User: The target is a GGDEF domain-containing protein from an Actinomycetes bacterium: MKNITEIQNAIYFVNDGETDLLTGSMSPNLFNQFVRRDAELADRNGTKLAIISVKIKINELVPSEILDNQINTITSDVESLLIKLSFQLSKAIRQSDCLARTSKLGFWILVTYENINNLEVLISRILEKTSIPTVINFIPRSGNQTQLSWYENIDNSHFN

The binder is a nanobody, starting as: EVQLVESGGGLVQAGDSLRLSCTASGRTDNIRYMAWFRQAPGKEREFVSVIFWQYLVGDYADSVRGRFSISADSAKNTVYLQMNSLKPEDTAVYYCAVLESRGGRNPLDAKNYDHWGQGTQVTVSS

Backbone model:
């Protein structure tokens, strides 16, 4: 008998320094470079930044009890859903937005916005354009916040 | 049980570069932060740089910002500190440390770190 943790451990999460090899989205390293650049520009121009976190609800997609001979099939099915999700997200966001795969089950999207209503419209569009059960959170960048501290806040939102 | 092995220290001249490595082994599945601290003779251990392991985002002490660069190879459980434009003031024993994924402990504070390497000496002569 296997559980969801063993599926998560098996999911392919490899990049070449720029591109996630499963989904074609940005790697964490490349994403970090764009975040640093956009934060520096935002500090000069007064633009607002947020990161939208999108994570697959794996519990809604796989059986609660998993046999040993099902691991490869279920893992492949989840990987196919990640590829589909990445494509749907890329169609829902703007060309100026950055989409990266930051975990085995999840993506971060770097966005600029003018006010909270604009951000909520974008999140609604993501929800409408994606067919896969997901948890979506967003964390606006606060002034004087380091990139590491901002990322810590985003990471903590996934554990709640 | 996490074991940390540092390497790459040495004696260099001011303006030179060095690259430190730290490899983690054992039970590494709970690493949240890997960091470099340093201790000069007669001084307290001070923060140098940290990397948030999951996202590979780093931060630096002001005294090294722009000269030092932290990076990681996740497949090898290895963190690197590239030290450029070294100054005599950078002379110290450099320690690698791991903070595990419990609670919201400040990763800039040495007291919060769970595991430490043996240290590697860096000496910068003028």
């Amino acid at each position: 008998m296997k559980n969801i943790t063993e599926i998560q451990n098996a999911i392919y999460f490899v990049n070449d320094g720029e591109t996630d090899l499963l989904t074609g989205s940005m790697s964490p390293n490349l994403f970090n470079q764009f975040v640093r650049r956009d934060a520096e520009l935002a500090d000069r121009n007064g633009t607002k930044l947020a990161i939208i976190s999108v994570k697959i609800k794996i519990n809604e997609l796989v059986p609660s009890e998993i046999l040993d001979n099902q691991i490869n099939t279920i893992t492949s099915d989840v990987e196919s859903l990640l590829i589909k999700l990445s494509f749907q997200l890329s169609k829902a966001i703007r060309q100026s937005d950055c989409l990266a795969r930051t975990s085995k089950l999840g993506f971060w999207i770097l966005v600029t916005y003018e006010n909270i209503n604009n951000l909520e419209v974008l999140i609604s569009r993501i929800l409408e354009k994606t067919s896969i059960p997901t948890v979506i959170n967003f964390i606006p960048r606060s002034g004087n916040q380091t990139q590491l501290s901002w990322y810590e806040n985003i990471d903590n939102s996934h554990f709640n | 049980e996490v074991q940390l092995v540092e390497s790459g220290g040495g004696l260099v001249q001011a303006g030179d570069s060095l690259r430190l490595s730290c490899t983690a082994s054992g039970r590494t599945d709970n690493i949240r932060y890997m960091a470099w601290f340093r201790q000069a003779p007669g001084k307290e251990r001070e923060f140098v740089s940290v990397i948030f392991w999951q996202y590979l985002v780093g931060d630096y002490a002001d005294s090294v910002r722009g000269r030092f660069s932290i990076s990681a190879d996740s497949a090898k459980n290895t963190v690197y500190l590239q030290m450029n434009s070294l100054k005599p003031e950078d002379t110290a024993v450099y320690y690698c440390a791991v903070l595990e994924s419990r609670g919201g402990r400040n990763p800039l504070d040495a007291k919060n770190y769970d595991h430490w390497g043996q240290g590697t000496q860096v000496t910068v002569s003028s």

Where do they meet?

Reply: Mainly along the target's helical stretch from Gln147 to Phe159, with Asn32, Thr102 and Trp108 alongside. The binder starts out using CDR1 and CDR2. Numbering runs sequentially along each chain, not by an antibody scheme. All structures and outcomes here are computed predictions, unverified by measurement.

User: Does the L56R + G103P variant enhance binding to the target?

Reply: No, it reduces predicted binding. In CDR2, Arg56 keeps Leu56's backbone hydrogen bond to target Asn32 and adds contact with Asn29. In CDR3, Pro103 reaches target Phe159, where glycine had no steady partner, and binder Asp59 now meets target Leu148. These added contacts don't explain the decline.

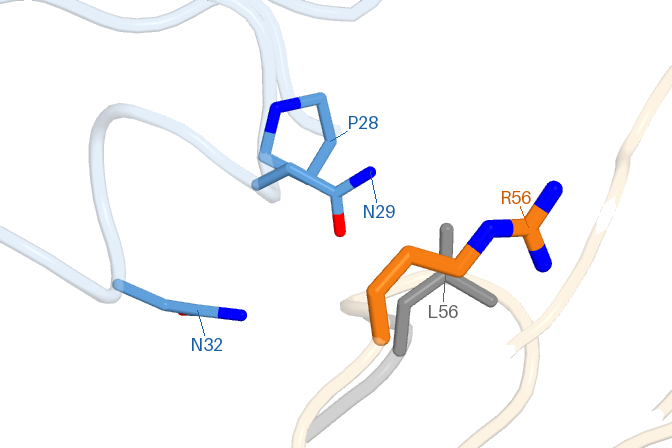
L56R near target Pro28, Asn29 and Asn32, with the old side chain gray, the new one orange and target residues blue. The close-ups each come from a single predicted structure, whose polar contacts are dashed; a bond that most other predictions lack is treated as absent in the text.

User: How would binding shift if the binder took on V57T?

Reply: It would likely weaken sharply. Val57 in CDR2 rests against target Gln147, Leu148 and Tyr151, whereas the variant has no reliable placement. Threonine is similar in shape but swaps a methyl for a hydroxyl, which probably suits this largely nonpolar patch poorly.

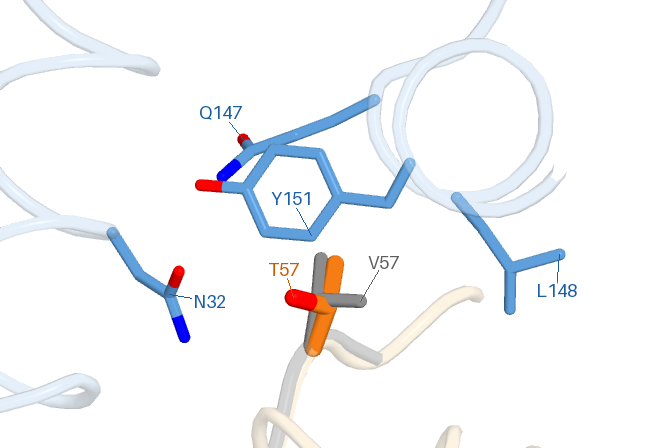
V57T overlaid on the parent's pose, near target Asn32, Gln147, Leu148 and Tyr151.

User: Does Y33S do anything to binding at all?

Reply: Yes, it greatly weakens predicted binding. Tyr33 in CDR1 lies against target Leu148 and hydrogen-bonds to Glu152. With serine, no convincing complex emerges, presumably because so short a side chain cannot fill the ring's space.

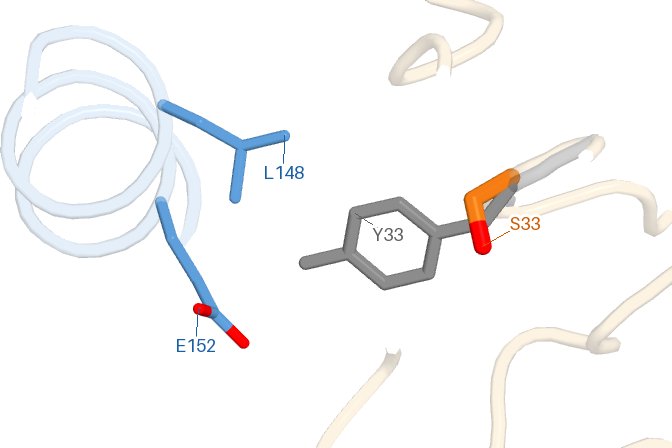
Y33S overlaid on the parent's pose, near target Leu148 and Glu152.

User: Does G103D enhance binding?

Reply: Yes, it is predicted to, and it enters the parent sequence. Neither glycine nor aspartate steadily touches the target, but neighbouring binder Arg102, which also pairs with target Asp155 in this design, now leans on Phe159. The benefit may be indirect, with aspartate restricting CDR3 to a useful shape.

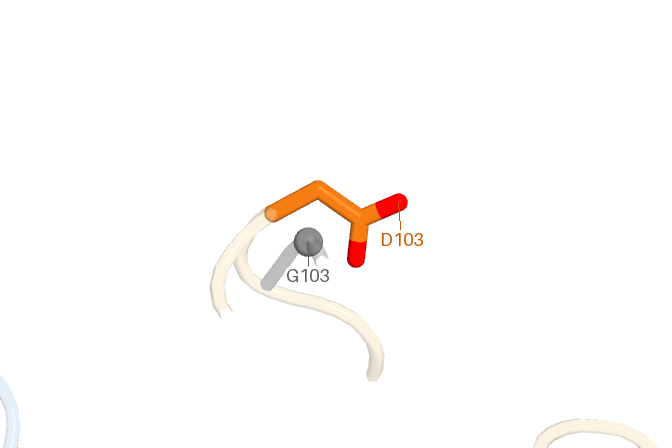
G103D, with no target residue close enough to be drawn.

User: How would binding shift with L56D + P107S?

Reply: It would likely fall steeply. Asp56 retains the backbone bond to target Asn32. In CDR3, Pro107 only grazes target Leu148, while Ser107 hydrogen-bonds to Glu152, against which binder Tyr33 now also packs. The contacts don't account for the loss; the new charge or a looser loop could be responsible.

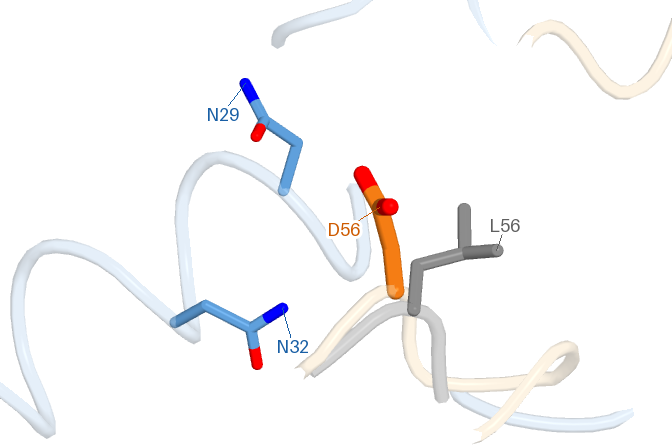
L56D near target Asn29 and Asn32.

User: Does L56E + R102I do anything to binding?

Reply: Yes, predicted binding weakens greatly. The parent has Leu56's backbone bond to target Asn32 and Arg102's contacts with Asp155 and Phe159; the variant has no dependable pose. Isoleucine cannot form a salt bridge, and glutamate brings negative charge toward an acidic site, but their effects can't be separated.

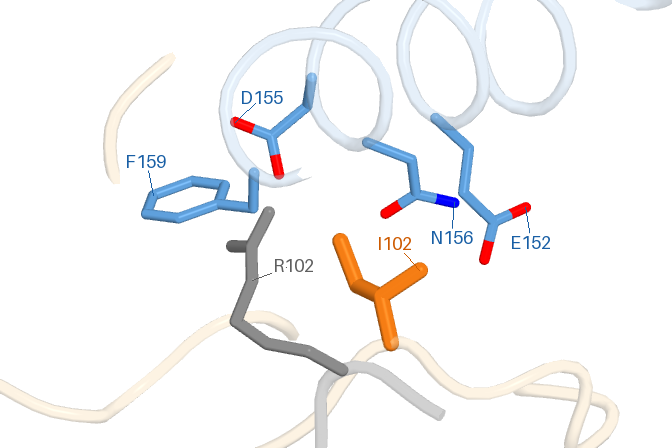
R102I overlaid on the parent's pose, near target Glu152, Asp155, Asn156 and Phe159.

User: Does Y55W enhance binding?

Reply: No, it reduces predicted binding substantially. Tyr55 in CDR2 nestles among target Thr102, Trp108, Tyr151 and Asp155, hydrogen-bonding to Asp155 and, through its backbone, Asn32. Tryptophan keeps all this and reaches His158, but binder Gln54 loses its bond to target Thr102's backbone. The larger ring may displace the loop.

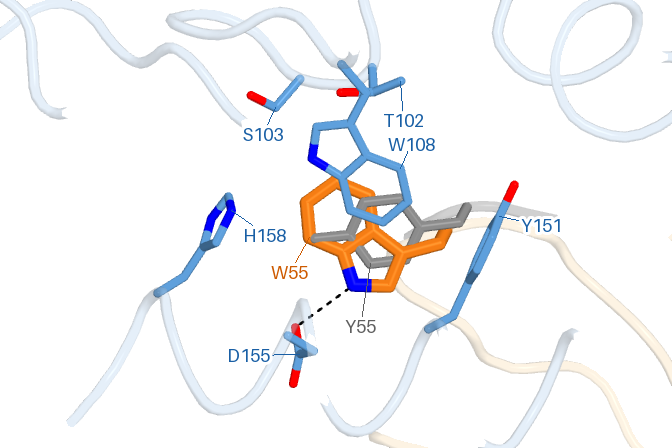
Y55W among target Thr102, Ser103, Trp108, Tyr151, Asp155 and His158.

User: How would binding shift with R32Y + F52N?

Reply: It would likely weaken a great deal. Arg32 in CDR1 forms a salt bridge with target Asp155 and a hydrogen bond with Asn156; tyrosine instead lies against Glu152 and Asp155, hydrogen-bonding to the latter. Phe52 in CDR2 covers target Tyr151, Glu152 and Asp155, whereas asparagine merely brushes Leu148.

Binder Arg102 and Gly104 gain backbone bonds to target Asn156 and Glu152, respectively, but Arg102's salt bridge and Gln54's bond disappear. The new bonds apparently can't replace the combined loss of charge pairing and aromatic packing.

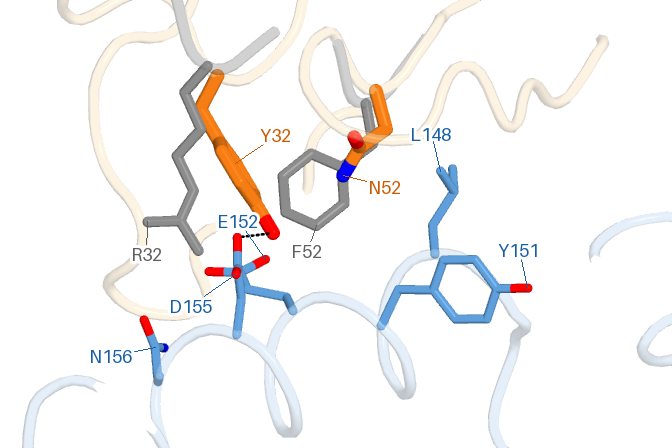
R32Y + F52N near target Leu148, Tyr151, Glu152, Asp155 and Asn156.

User: Does P107F do anything to binding?

Reply: Not really, it's predicted to be neutral, so proline stays. Phenylalanine turns a glancing touch on target Leu148 into real packing, which seems to bring no net benefit.

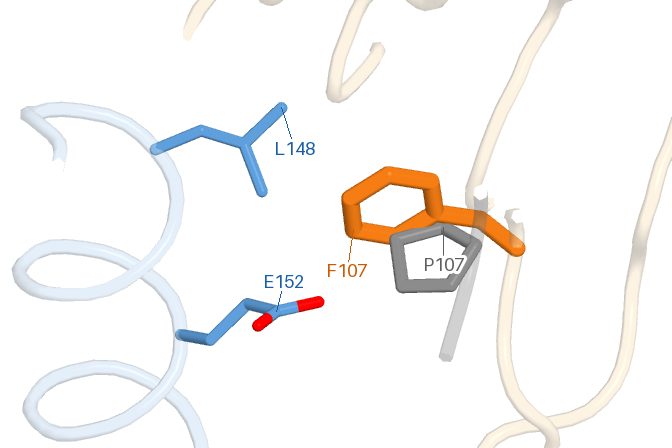
P107F near target Leu148 and Glu152.

User: Does Y33W enhance binding?

Reply: No, modelled binding drops sharply. Tryptophan presses against target Leu148 and Glu152 but lacks tyrosine's hydrogen bond to Glu152. Since serine also fares badly, size may matter here, with the double ring too bulky.

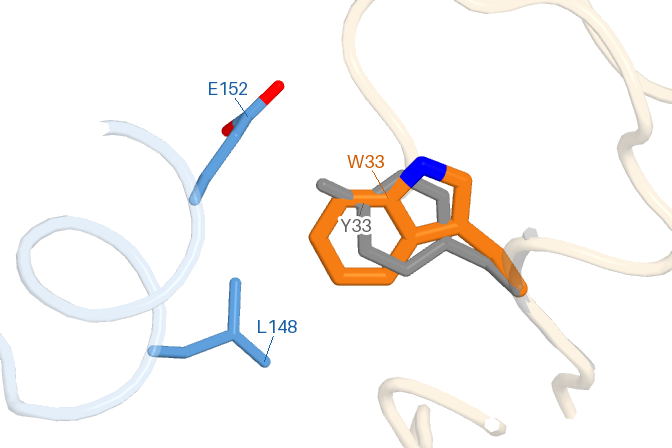
Y33W near target Leu148 and Glu152.

User: How would binding shift with R32L + Y55K?

Reply: It would likely weaken severely, and the variant finds no credible pose. Leucine can't reproduce Arg32's bonds to target Asp155 and Asn156, and lysine lacks the ring that Tyr55 sets against target Trp108 and Tyr151. Either loss could be enough.

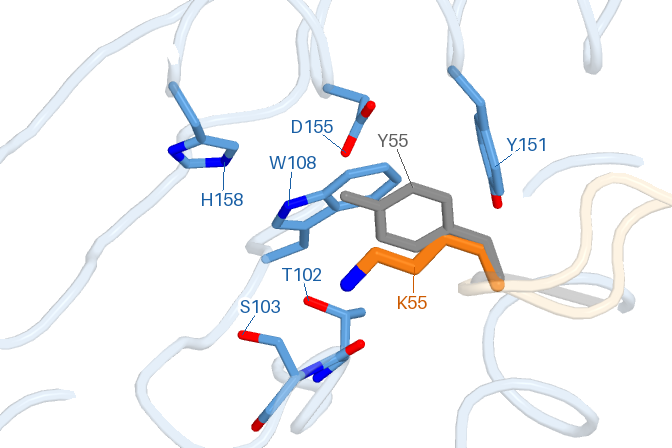
Y55K overlaid on the parent's pose, near target Thr102, Ser103, Trp108, Tyr151, Asp155 and His158.

User: Does Y33F + R105P do anything to binding?

Reply: Yes, it strengthens predicted binding, and both substitutions join the parent sequence. Phe33 trades the hydrogen bond to target Glu152 for packing against Leu148 and Glu152. In CDR3, Pro105 just skims Glu152, where arginine had no steady contact. A well-sized ring or a stiffer loop may help; neither can take the credit alone, but the hydroxyl looks dispensable here.

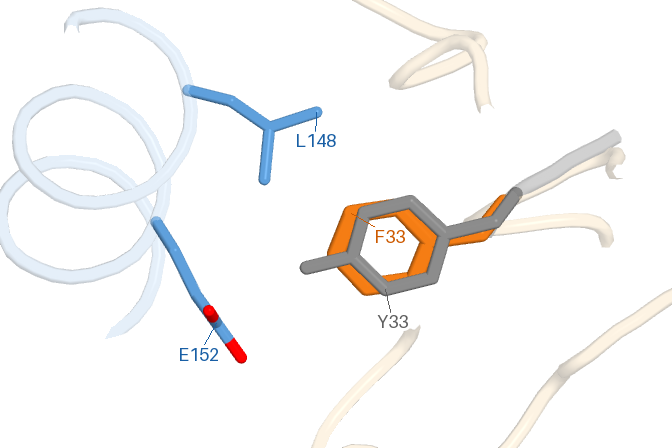
Y33F near target Leu148 and Glu152.

User: Does Q54M enhance binding?

Reply: No, it reduces predicted binding. Gln54 in CDR2 hydrogen-bonds to the backbone of target Thr102. Methionine has no donor in its side chain and only brushes Thr102 and Ser103, so the missing bond is the likely cost.

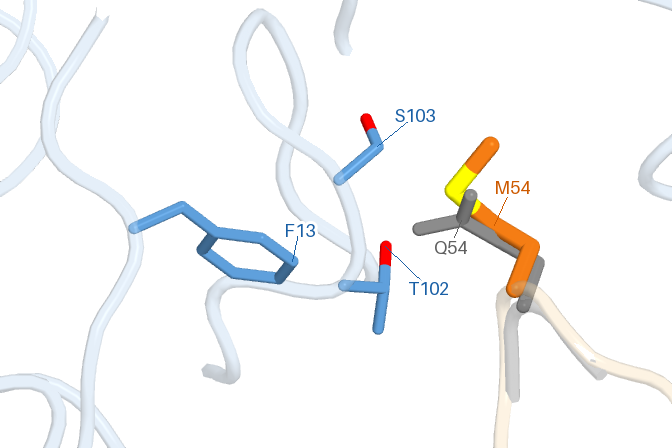
Q54M near target Phe13, Thr102 and Ser103.

User: How would binding shift with V57L?

Reply: It would probably strengthen, and Leu57 is carried forward. Leucine keeps valine's contacts with target Gln147, Leu148 and Tyr151 and extends to Asn32. Binder Pro107 settles against target Glu152, while Phe33 leaves Leu148. Together with the threonine result, this suggests a patch that rewards nonpolar filling.

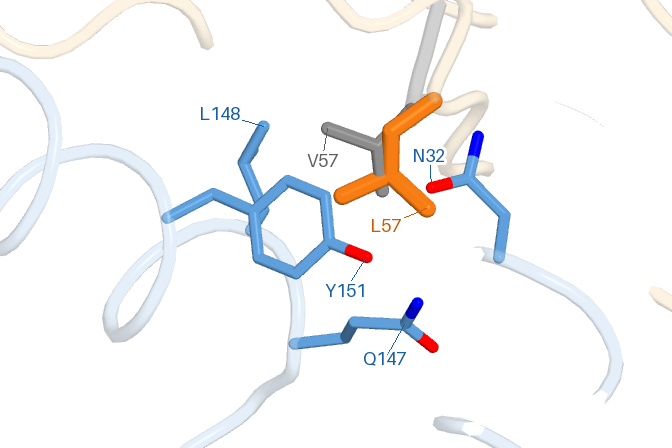
V57L among target Asn32, Gln147, Leu148 and Tyr151.

User: Does R102Y do anything to binding?

Reply: Not really, predicted binding is about the same, and arginine stays. Tyrosine gives up the salt bridge to target Asp155 but still lies against Phe159. Either that bridge matters little or aromatic packing makes up for it.

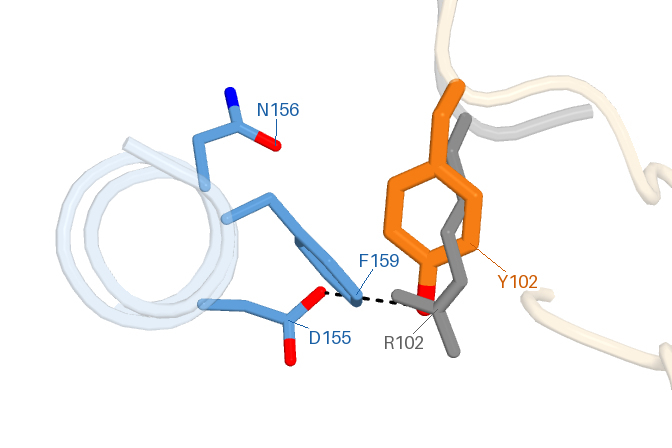
R102Y near target Asp155, Asn156 and Phe159.

User: Does R32S + R102K enhance binding?

Reply: No, predicted binding is far weaker, with no trustworthy pose. Both arginines pair with target Asp155 in the parent. Serine is uncharged and probably too short to reach Asp155 or Asn156, while lysine keeps the charge but lacks a flat group to lay on Phe159. Because position 102 tolerates tyrosine, losing Arg32 is the likelier cause, though it isn't isolated.

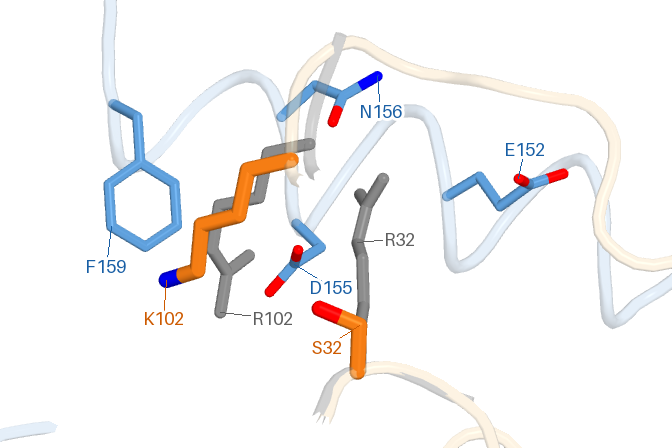
R32S + R102K overlaid on the parent's pose, near target Glu152, Asp155, Asn156 and Phe159.

User: How would binding shift with F52W + P107I?

Reply: It would likely weaken markedly. Trp52 keeps phenylalanine's contacts with target Leu148, Tyr151, Glu152 and Asp155, while Ile107 touches Leu148 instead of Glu152. Binder Arg32 loses its bond to target Asn156, and Phe33 comes off Glu152. The added bulk from either substitution may nudge CDR1 aside.

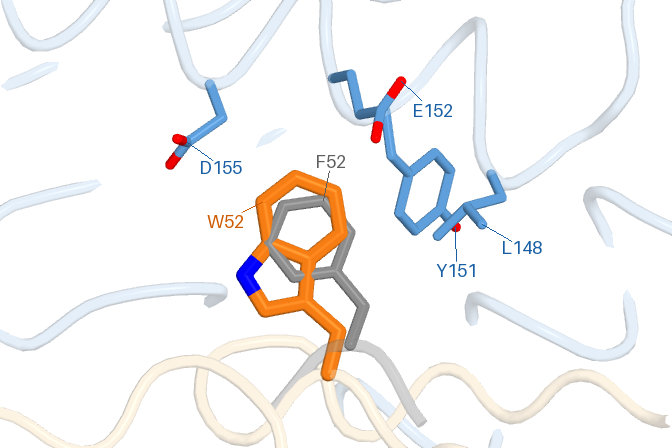
F52W near target Leu148, Tyr151, Glu152 and Asp155.

User: Which design comes out best?

Reply: The one carrying Y33F + V57L + G103D + R105P, which has a confidently modelled interface and is predicted to bind far better than the start: EVQLVESGGGLVQAGDSLRLSCTASGRTDNIRFMAWFRQAPGKEREFVSVIFWQYLLGDYADSVRGRFSISADSAKNTVYLQMNSLKPEDTAVYYCAVLESRDGPNPLDAKNYDHWGQGTQVTVSS

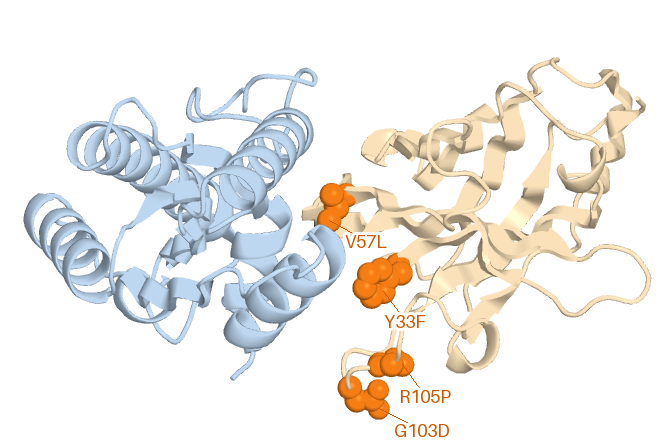
The final complex, with the target pale blue, the binder pale orange and the side chains that differ from the start as orange spheres.

User: What does this target want from a binder?

Reply: The predictions favor closely fitted rings and nonpolar side chains along the helical face bearing target Leu148, Tyr151 and Glu152. On the binder, that means single rings at Phe33, Phe52 and Tyr55, and leucine at 57. They also favor arginine at 32 for target Asp155 and Asn156, and a donor such as Gln54 for target Thr102's backbone.

In CDR3, arginine or tyrosine at 102 suits target Phe159. Asp103 is favored, perhaps for loop shape, as is Pro105 in company with Phe33.

The predictions disfavor tryptophan at 33 or 55, serine at 33 and threonine at 57. Tryptophan or asparagine at 52, charge at 56 and replacing Arg32 also look risky, though these appear only in paired substitutions. Extra contacts alone are a poor guide, especially when they disturb existing ones.